How does an antibody grip a surface crowded with positive charge? This site on a YlxR family protein from Micrococcaceae mixes arginines and lysines, whose charged tips sit on long nonpolar stems, with small residues that leave backbone exposed.

Target sequence: MARTTREGGDGARMKLHQQRTCIGCRTITSKNELLRWVLNEGTPLRAVSLDLQGSAFGRGTWTHGTQKCVRQAVQRKAFARAFRSAVDDSQVVQEFTAYEDQLAARQQSGKHDESGSEI

Starting antibody Fv: VH: QVQLVQSGAEVKKPGASVKVSCKAFGYTFTDSFIHWVRQAPGQGLEWVGWIFPANGDTKYAQKFQGRVTMTRDTSISTAYMELSRLRSDDTAVYYCAREILDISQPILDVWGQGTMVTVSS VL: DIQMTQSPSSVSASVGDRVTIACRASQDINNFVNWYQQRPGKAPQLLIYAASNLQSGVPSRFSGSGSGTDFTLTINSLQPEDFATYYCQQDYDDPLTFGGGTKLEIK

Predicted structure:
């Protein structure tokens, strides 16, 4: 499914919801429920990395933010299919786990800390 | 324009091995997974496994694990499937097929013409 | 393993008829179903992918629908060249599995 780039405005028209397939469980859902992964440019390893800001250039692919979906994507070579190349997905699970830890820490400190969370 | 061309028919005795080739034309061979699917006479389609030509990774259906080996030679854009310890129930047409390039799922959009492998005593 | 149950196993129909072929998955597979046509003596050819998307070059009389566990292939206004066997295939999970096939015979 092609990504739509239109954002909502003041009109009465329903904006098309952007949907993506999670490559771990292969379920189509709202992009807002998914994490974006990209290839890390500039290394011969072509490592898969998490794109939390959504700003990295190039082809991206998506998973749910769950250990199950991330691990299934690695086990089934879903990143290689999505990127049409040999990729290094060996750090994907570790990177996702670090993200989970960071999210948990932000939720604890966010009660009175006004720091933003972008997910 | 995109085409997969397979090697010719084979007749083998039980216990032998067979190696089928699948040469790719019209696209970048290392971009797409190659699947092998077989069809016994008068029967349906049965998945054997896949190979990813970019790095040689494979996955086989459990029923073939230990008897099938898939390889490739990227210099001539050719995939191979070797099946050993042949039995009469391995008699089938063996197809290679590639995954569609525009969608990252195992949608098999181009098939080879098939290779008949007959196993008889 | 995901089992794909296809029905009917065969059907006879006349040119101009509408034919519907059903495929049921043993679990929810979203829309990850592909349909193939296999003419006698030929390799399968992709017709429909992701349940409802028509492959390039396939006549518009073919259509697919369904999601979850129940899927259909429909041929409107059957033509003589549609004599073939039709297979559904799930691509949700390895091993890839196919339905048992539906042989369409033209009266």
């Amino acid at each position: 499914m092609a990504r739509t780039t239109r954002e909502g405005g003041d009109g009465a028209r329903m904006k098309l919801h952007q949907q993506r397939t999670c490559i771990g469980c292969r379920t189509i859902t709202s992009k807002n429920e998914l994490l974006r992964w990209v290839l890390n440019e500039g290394t011969p390893l072509r490592a898969v990395s998490l794109d939390l800001q959504g700003s990295a250039f190039g082809r991206g692919t998506w998973t749910h933010g769950t250990q199950k979906c991330v691990r299934q994507a690695v086990q089934r070579k879903a990143f290689a299919r999505a990127f049409r190349s040999a990729v290094d997905d060996s750090q994907v699970v570790q990177e996702f786990t670090a993200y989970e830890d960071q999210l948990a820490a932000r939720q604890q400190s966010g009660k009175h800390d006004e720091s933003g969370s972008e997910i | 324009q995109v085409q997969l061309v397979q090697s010719g028919a084979e007749v083998k005795k039980p216990g032998a091995s067979v190696k089928v080739s699948c040469k790719a034309f019209g696209y970048t061979f290392t971009d797409s997974f190659i699947h092998w699917v077989r069809q016994a006479p008068g029967q349906g389609l049965e998945w054997v496994g896949w190979i990813f030509p970019a790095n040689g990774d494979t996955k086989y259906a459990q029923k073939f694990q230990g008897r099938v080996t898939m390889t490739r030679d990227t210099s001539i854009s050719t995939a191979y499937m070797e099946l050993s310890r042949l039995r009469s129930d391995d008699t089938a047409v063996y197809y290679c097929a590639r995954e569609i390039l525009d969608i990252s799922q195992p949608i098999l959009d181009v098939w080879g013409q098939g290779t008949m492998v007959t196993v008889s005593s | 393993d995901i089992q794909m149950t296809q029905s009917p196993s065969s059907v006879s129909a006349s040119v101009g008829d509408r034919v519907t072929i059903a495929c049921r998955a043993s679990q929810d597979i979203n829309n990850f179903v592909n349909w193939y046509q296999q003419r006698p003596g030929k390799a399968p050819q992709l017709l429909i992918y992701a349940a409802s998307n028509l492959q390039s070059g396939v006549p518009s009389r073919f259509s697919g629908s369904g999601s979850g566990t129940d899927f259909t292939l429909t041929i409107n206004s059957l033509q003589p060249e549609d004599f073939a066997t039709y297979y559904c295939q799930q691509d949700y999970d390895d091993p890839l599995t196919f339905g048992g096939g539906t042989k369409l015979e033209i009266k």

HC and LC mark the binder's heavy and light chains, each numbered sequentially. All structures and binding effects here come from computation, with nothing measured. The starting design is the first current lead.

## Variant 1

Problem: Are the HC edits F to L at position 52, D to S at position 102 and S to D at position 104 likely to hurt the interaction?

Solution: Yes, badly, by prediction. In the current lead, HC F52 rests on target A80 and S85, HC D102 forms a salt bridge with target R84, and HC S104 lies against target R81 and A82. The variant has no reliable placement, and this comparison cannot apportion blame.

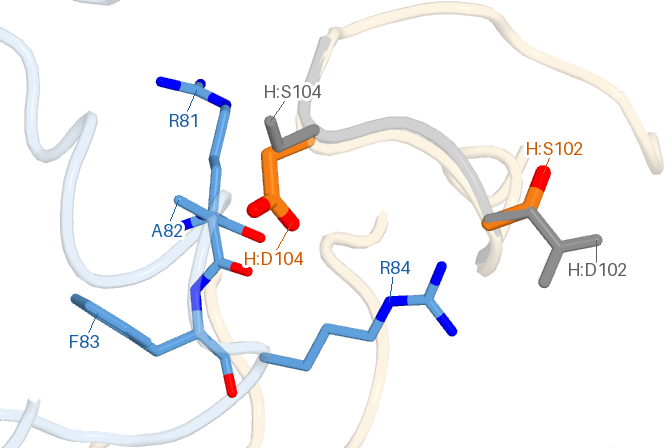
HC S to D at position 104 and D to S at position 102, overlaid on the earlier pose, with old side chains gray, new ones orange and target R81 to R84 blue. These views use one predicted model apiece and draw its polar contacts as dashes; the text goes by what most predictions agree on, which may be fewer bonds.

## Variant 2

Problem: Would HC D to S at position 102, HC S to Y at position 104 and LC D to P at position 94 outcompete the current lead?

Solution: Plausibly not; they are predicted to be evenly matched. HC S102 gives up the salt bridge to target R84, while HC Y104 adds contact with target I23, so loss and gain may cancel. LC position 94 makes no lasting contact either way.

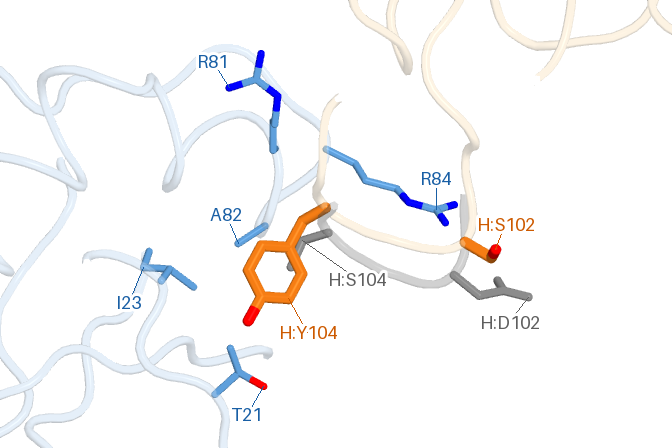
HC S to Y at position 104 and D to S at position 102, near target I23, R81, A82 and R84.

## Variant 3

Problem: Tighter or looser binding after HC F to A at position 52, LC N to D at position 30 and LC D to P at position 93?

Solution: Much looser, as modelled, with no dependable pose. The edits remove the ring against target A80 and S85, alter a glancing contact near target R26, and delete LC D93's salt bridge to target R76. Any could contribute.

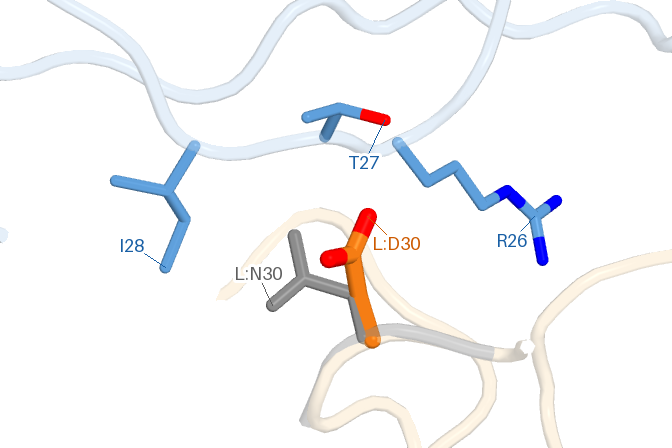
LC N to D at position 30, overlaid on the earlier pose beside target R26, T27 and I28.

## Variant 4

Problem: Is HC S to D at position 104, alone, an upgrade or a downgrade?

Solution: A large predicted downgrade. Serine fits against target R81 and A82, whereas aspartate leaves the complex uncertain. Even beside arginine, a carboxylate in close quarters may shed water without finding a partner. This edit could suffice to explain variant 1.

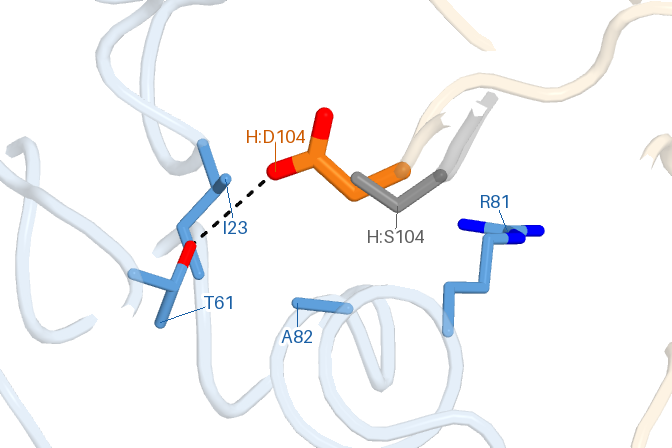
HC S to D at position 104, with target I23, T61, R81 and A82.

## Variant 5

Problem: With HC F to L at position 52, HC I to G at position 107 and LC D to P at position 94, does the variant bind more tightly than the current lead?

Solution: Yes, far more tightly by prediction, and it becomes the current lead. The pose shifts: HC position 52 moves from target A80 and S85 to A86, and LC P94 gains contact with target Q75. HC W50 picks up target R76 and HC L101 picks up target A80 and R81, while LC D91 loses its backbone hydrogen bond to target R26. HC position 107 stays off the interface, though glycine may let its loop resettle. No single edit can take the credit.

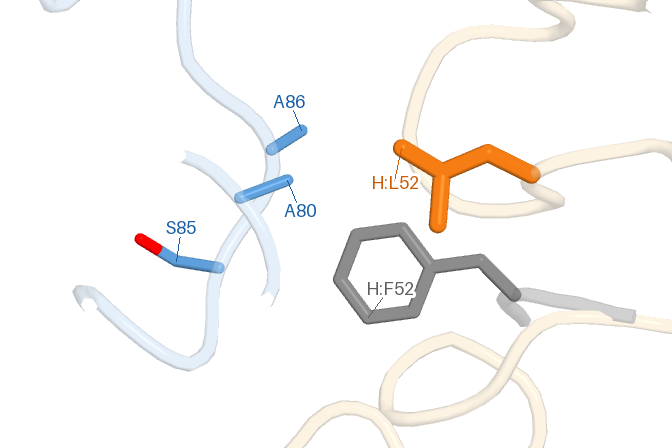
HC F to L at position 52, with target A80, S85 and A86.

## Variant 6

Problem: Is HC L to F at position 101 likely to hurt the interaction?

Solution: Yes, the computed harm is large. Leucine covers target A80, R81, R84 and S85; phenylalanine trades R81 for A86, which HC L52 and N55 both lose. Despite new contacts elsewhere, the ring seems to displace its neighbours.

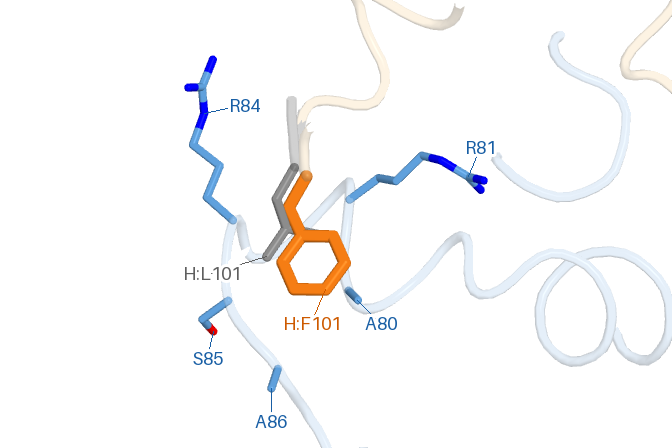
HC L to F at position 101, among target A80, R81, R84, S85 and A86.

## Variant 7

Problem: Would HC D to T at position 57 outcompete the current lead?

Solution: No, it is expected to lose heavily. Aspartate lies against target K77 and pairs with its charge. Neutral threonine cannot keep that salt bridge, which may be why no convincing pose emerges.

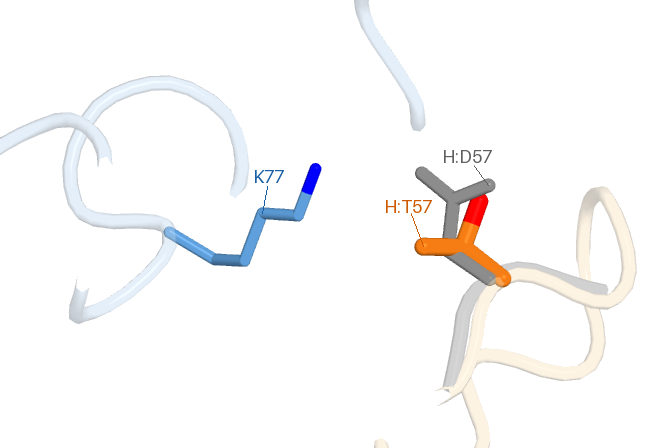
HC D to T at position 57, overlaid on the earlier pose beside target K77.

## Variant 8

Problem: Tighter or looser binding after HC F to W at position 33?

Solution: Far looser, by prediction. Phenylalanine nestles against target K77 and R81, while the tryptophan variant cannot be placed reliably. The larger ring plausibly overfills the space.

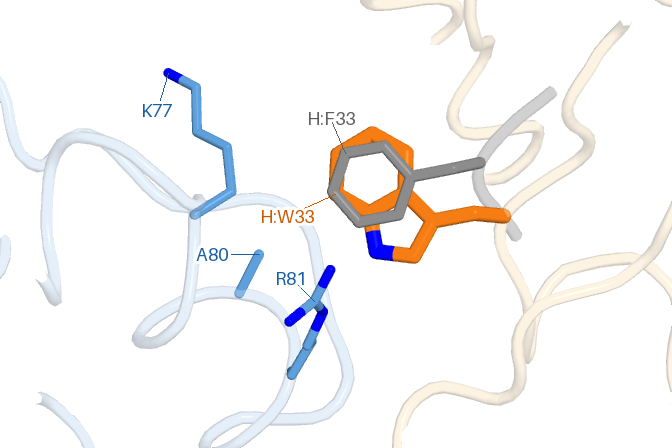
HC F to W at position 33, with target K77, A80 and R81.

## Variant 9

Problem: Is HC I to E at position 100 an upgrade or a downgrade?

Solution: A predicted upgrade, carried forward into the current lead. Neither residue holds a contact with the target, so the cause appears indirect. Elsewhere, the backbones of LC N31 and Y92 gain hydrogen bonds to target R26 and R76, respectively. Added negative charge may also attract this basic surface from a distance.

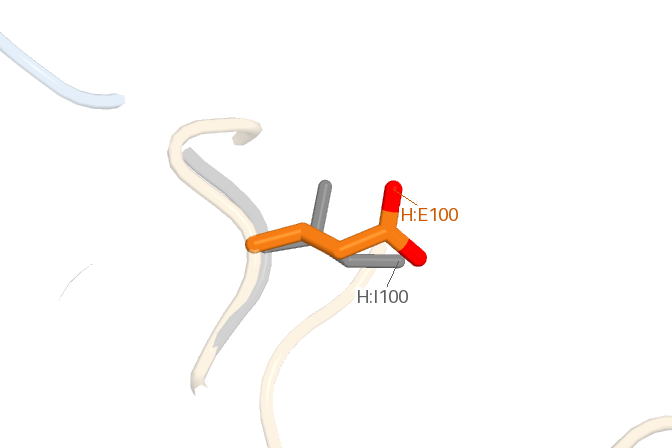
HC I to E at position 100, with no target residue near enough to draw.

## Variant 10

Problem: Do HC L to F at position 52, LC Y to F at position 92 and LC D to N at position 93 make a weaker or stronger partner?

Solution: Much weaker, the modelling suggests. HC F52 adds target A80, but HC N55 loses target A86. LC F92's backbone hydrogen bond moves from target R76 to Q72, which LC N93 also bonds. Crowding or lost negative charge could matter, but the contacts do not settle it.

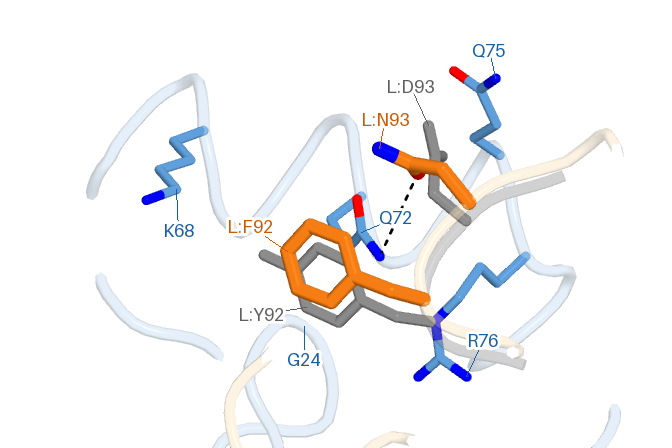
LC Y to F at position 92 and D to N at position 93, near target Q72, Q75 and R76.

## Variant 11

Problem: Does LC D to K at position 91 give tighter binding than the current lead?

Solution: No, predicted binding is far looser, with no trustworthy pose. Aspartate only grazes target R26 and R76, but lysine would bring positive charge near both arginines, probably repelling them.

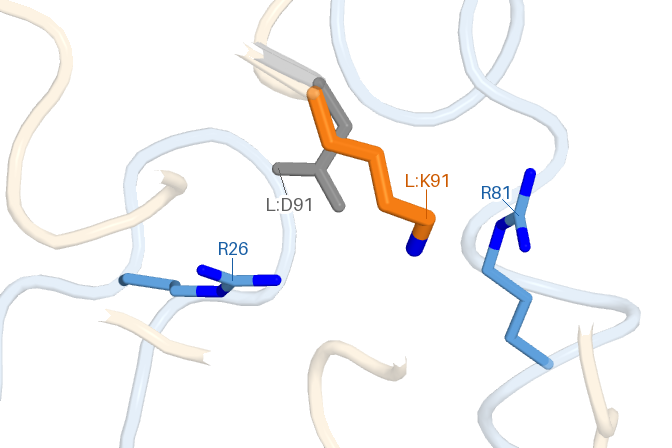
LC D to K at position 91, overlaid on the earlier pose with target R26 and R81.

## Variant 12

Problem: In the current lead, does HC S to D at position 104 make a weaker or stronger partner?

Solution: Apparently neither, as computed. Serine now has no stable target contact, and aspartate merely brushes target R84. LC Y92 loses its hydrogen bond to target R76 without evident cost. Unlike in variant 4, the position is clear of target R81 and A82, presumably letting the charge stay hydrated.

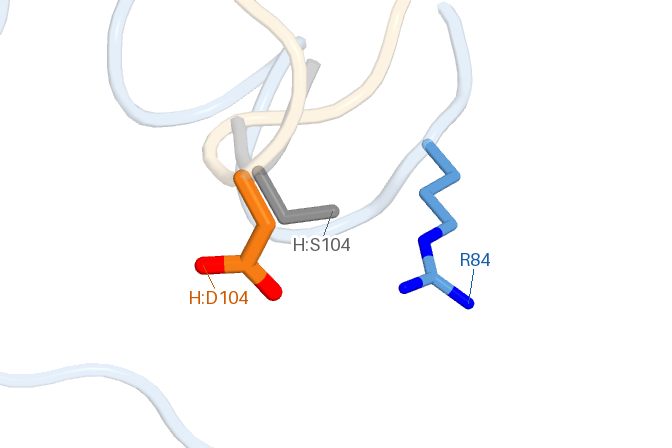
HC S to D at position 104, beside target R84.

## Variant 13

Problem: Is HC D to S at position 57 likely to hurt the interaction?

Solution: Yes, severely, by prediction. Serine cannot replace the salt bridge to target K77, and the pose becomes uncertain. Since it fails as threonine does, missing charge is a likelier cause than branching.

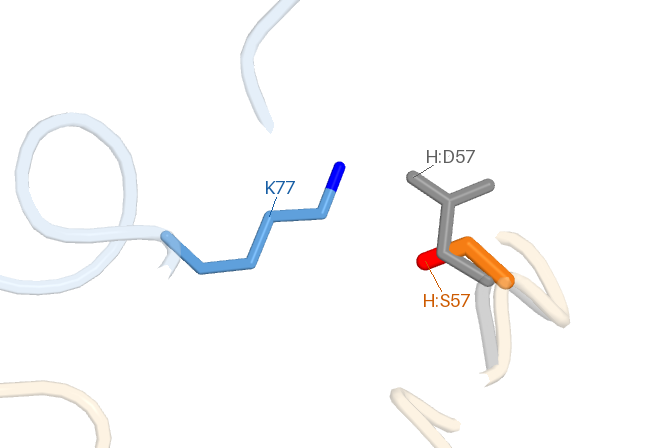
HC D to S at position 57, beside target K77.

## Variant 14

Problem: Would LC N to R at position 30 outcompete the current lead?

Solution: No, it is predicted to lose by a wide margin. Asparagine hydrogen bonds to the backbone of target C25 and leans on target R26. Arginine yields no settled complex, perhaps being too long for that bond and repelled by R26.

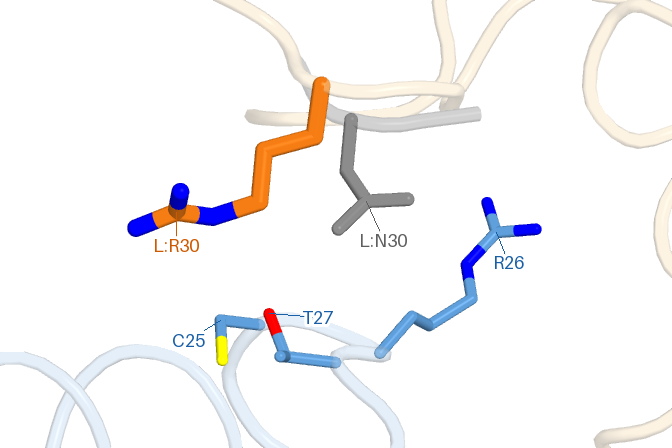
LC N to R at position 30, with target C25, R26 and T27.

## What the target wants

The best design is variant 9, predicted to bind far better than the start. It carries HC F to L at position 52, I to E at position 100 and I to G at position 107, plus LC D to P at position 94.

Final sequence: VH: QVQLVQSGAEVKKPGASVKVSCKAFGYTFTDSFIHWVRQAPGQGLEWVGWILPANGDTKYAQKFQGRVTMTRDTSISTAYMELSRLRSDDTAVYYCAREELDISQPGLDVWGQGTMVTVSS VL: DIQMTQSPSSVSASVGDRVTIACRASQDINNFVNWYQQRPGKAPQLLIYAASNLQSGVPSRFSGSGSGTDFTLTINSLQPEDFATYYCQQDYDPPLTFGGGTKLEIK

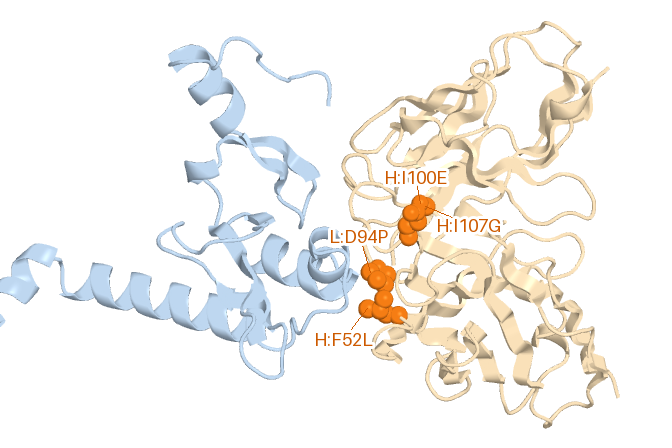
The final complex, target pale blue and binder pale orange, with side chains that differ from the start as orange spheres.

The predictions favor well-placed acids. HC D57 against target K77 has the clearest support; HC E99 and D102 pair with target R81 and R84, and HC E100 helps without direct contact.

They also favor nonpolar side chains of fitting size: HC F33 against target K77 and R81, HC L101 across target A80, R81, R84 and S85, and, with its companion edits, HC L52 on target A86. HC W50, HC I103 and LC F32, Y92 and P94 extend the packing, while a short polar residue at LC position 30 meets the target's backbone.

The predictions argue against enlarging HC positions 33 and 101, neutralizing HC position 57, placing positive charge at LC positions 30 and 91, and putting an acid at HC position 104 when it presses against the target.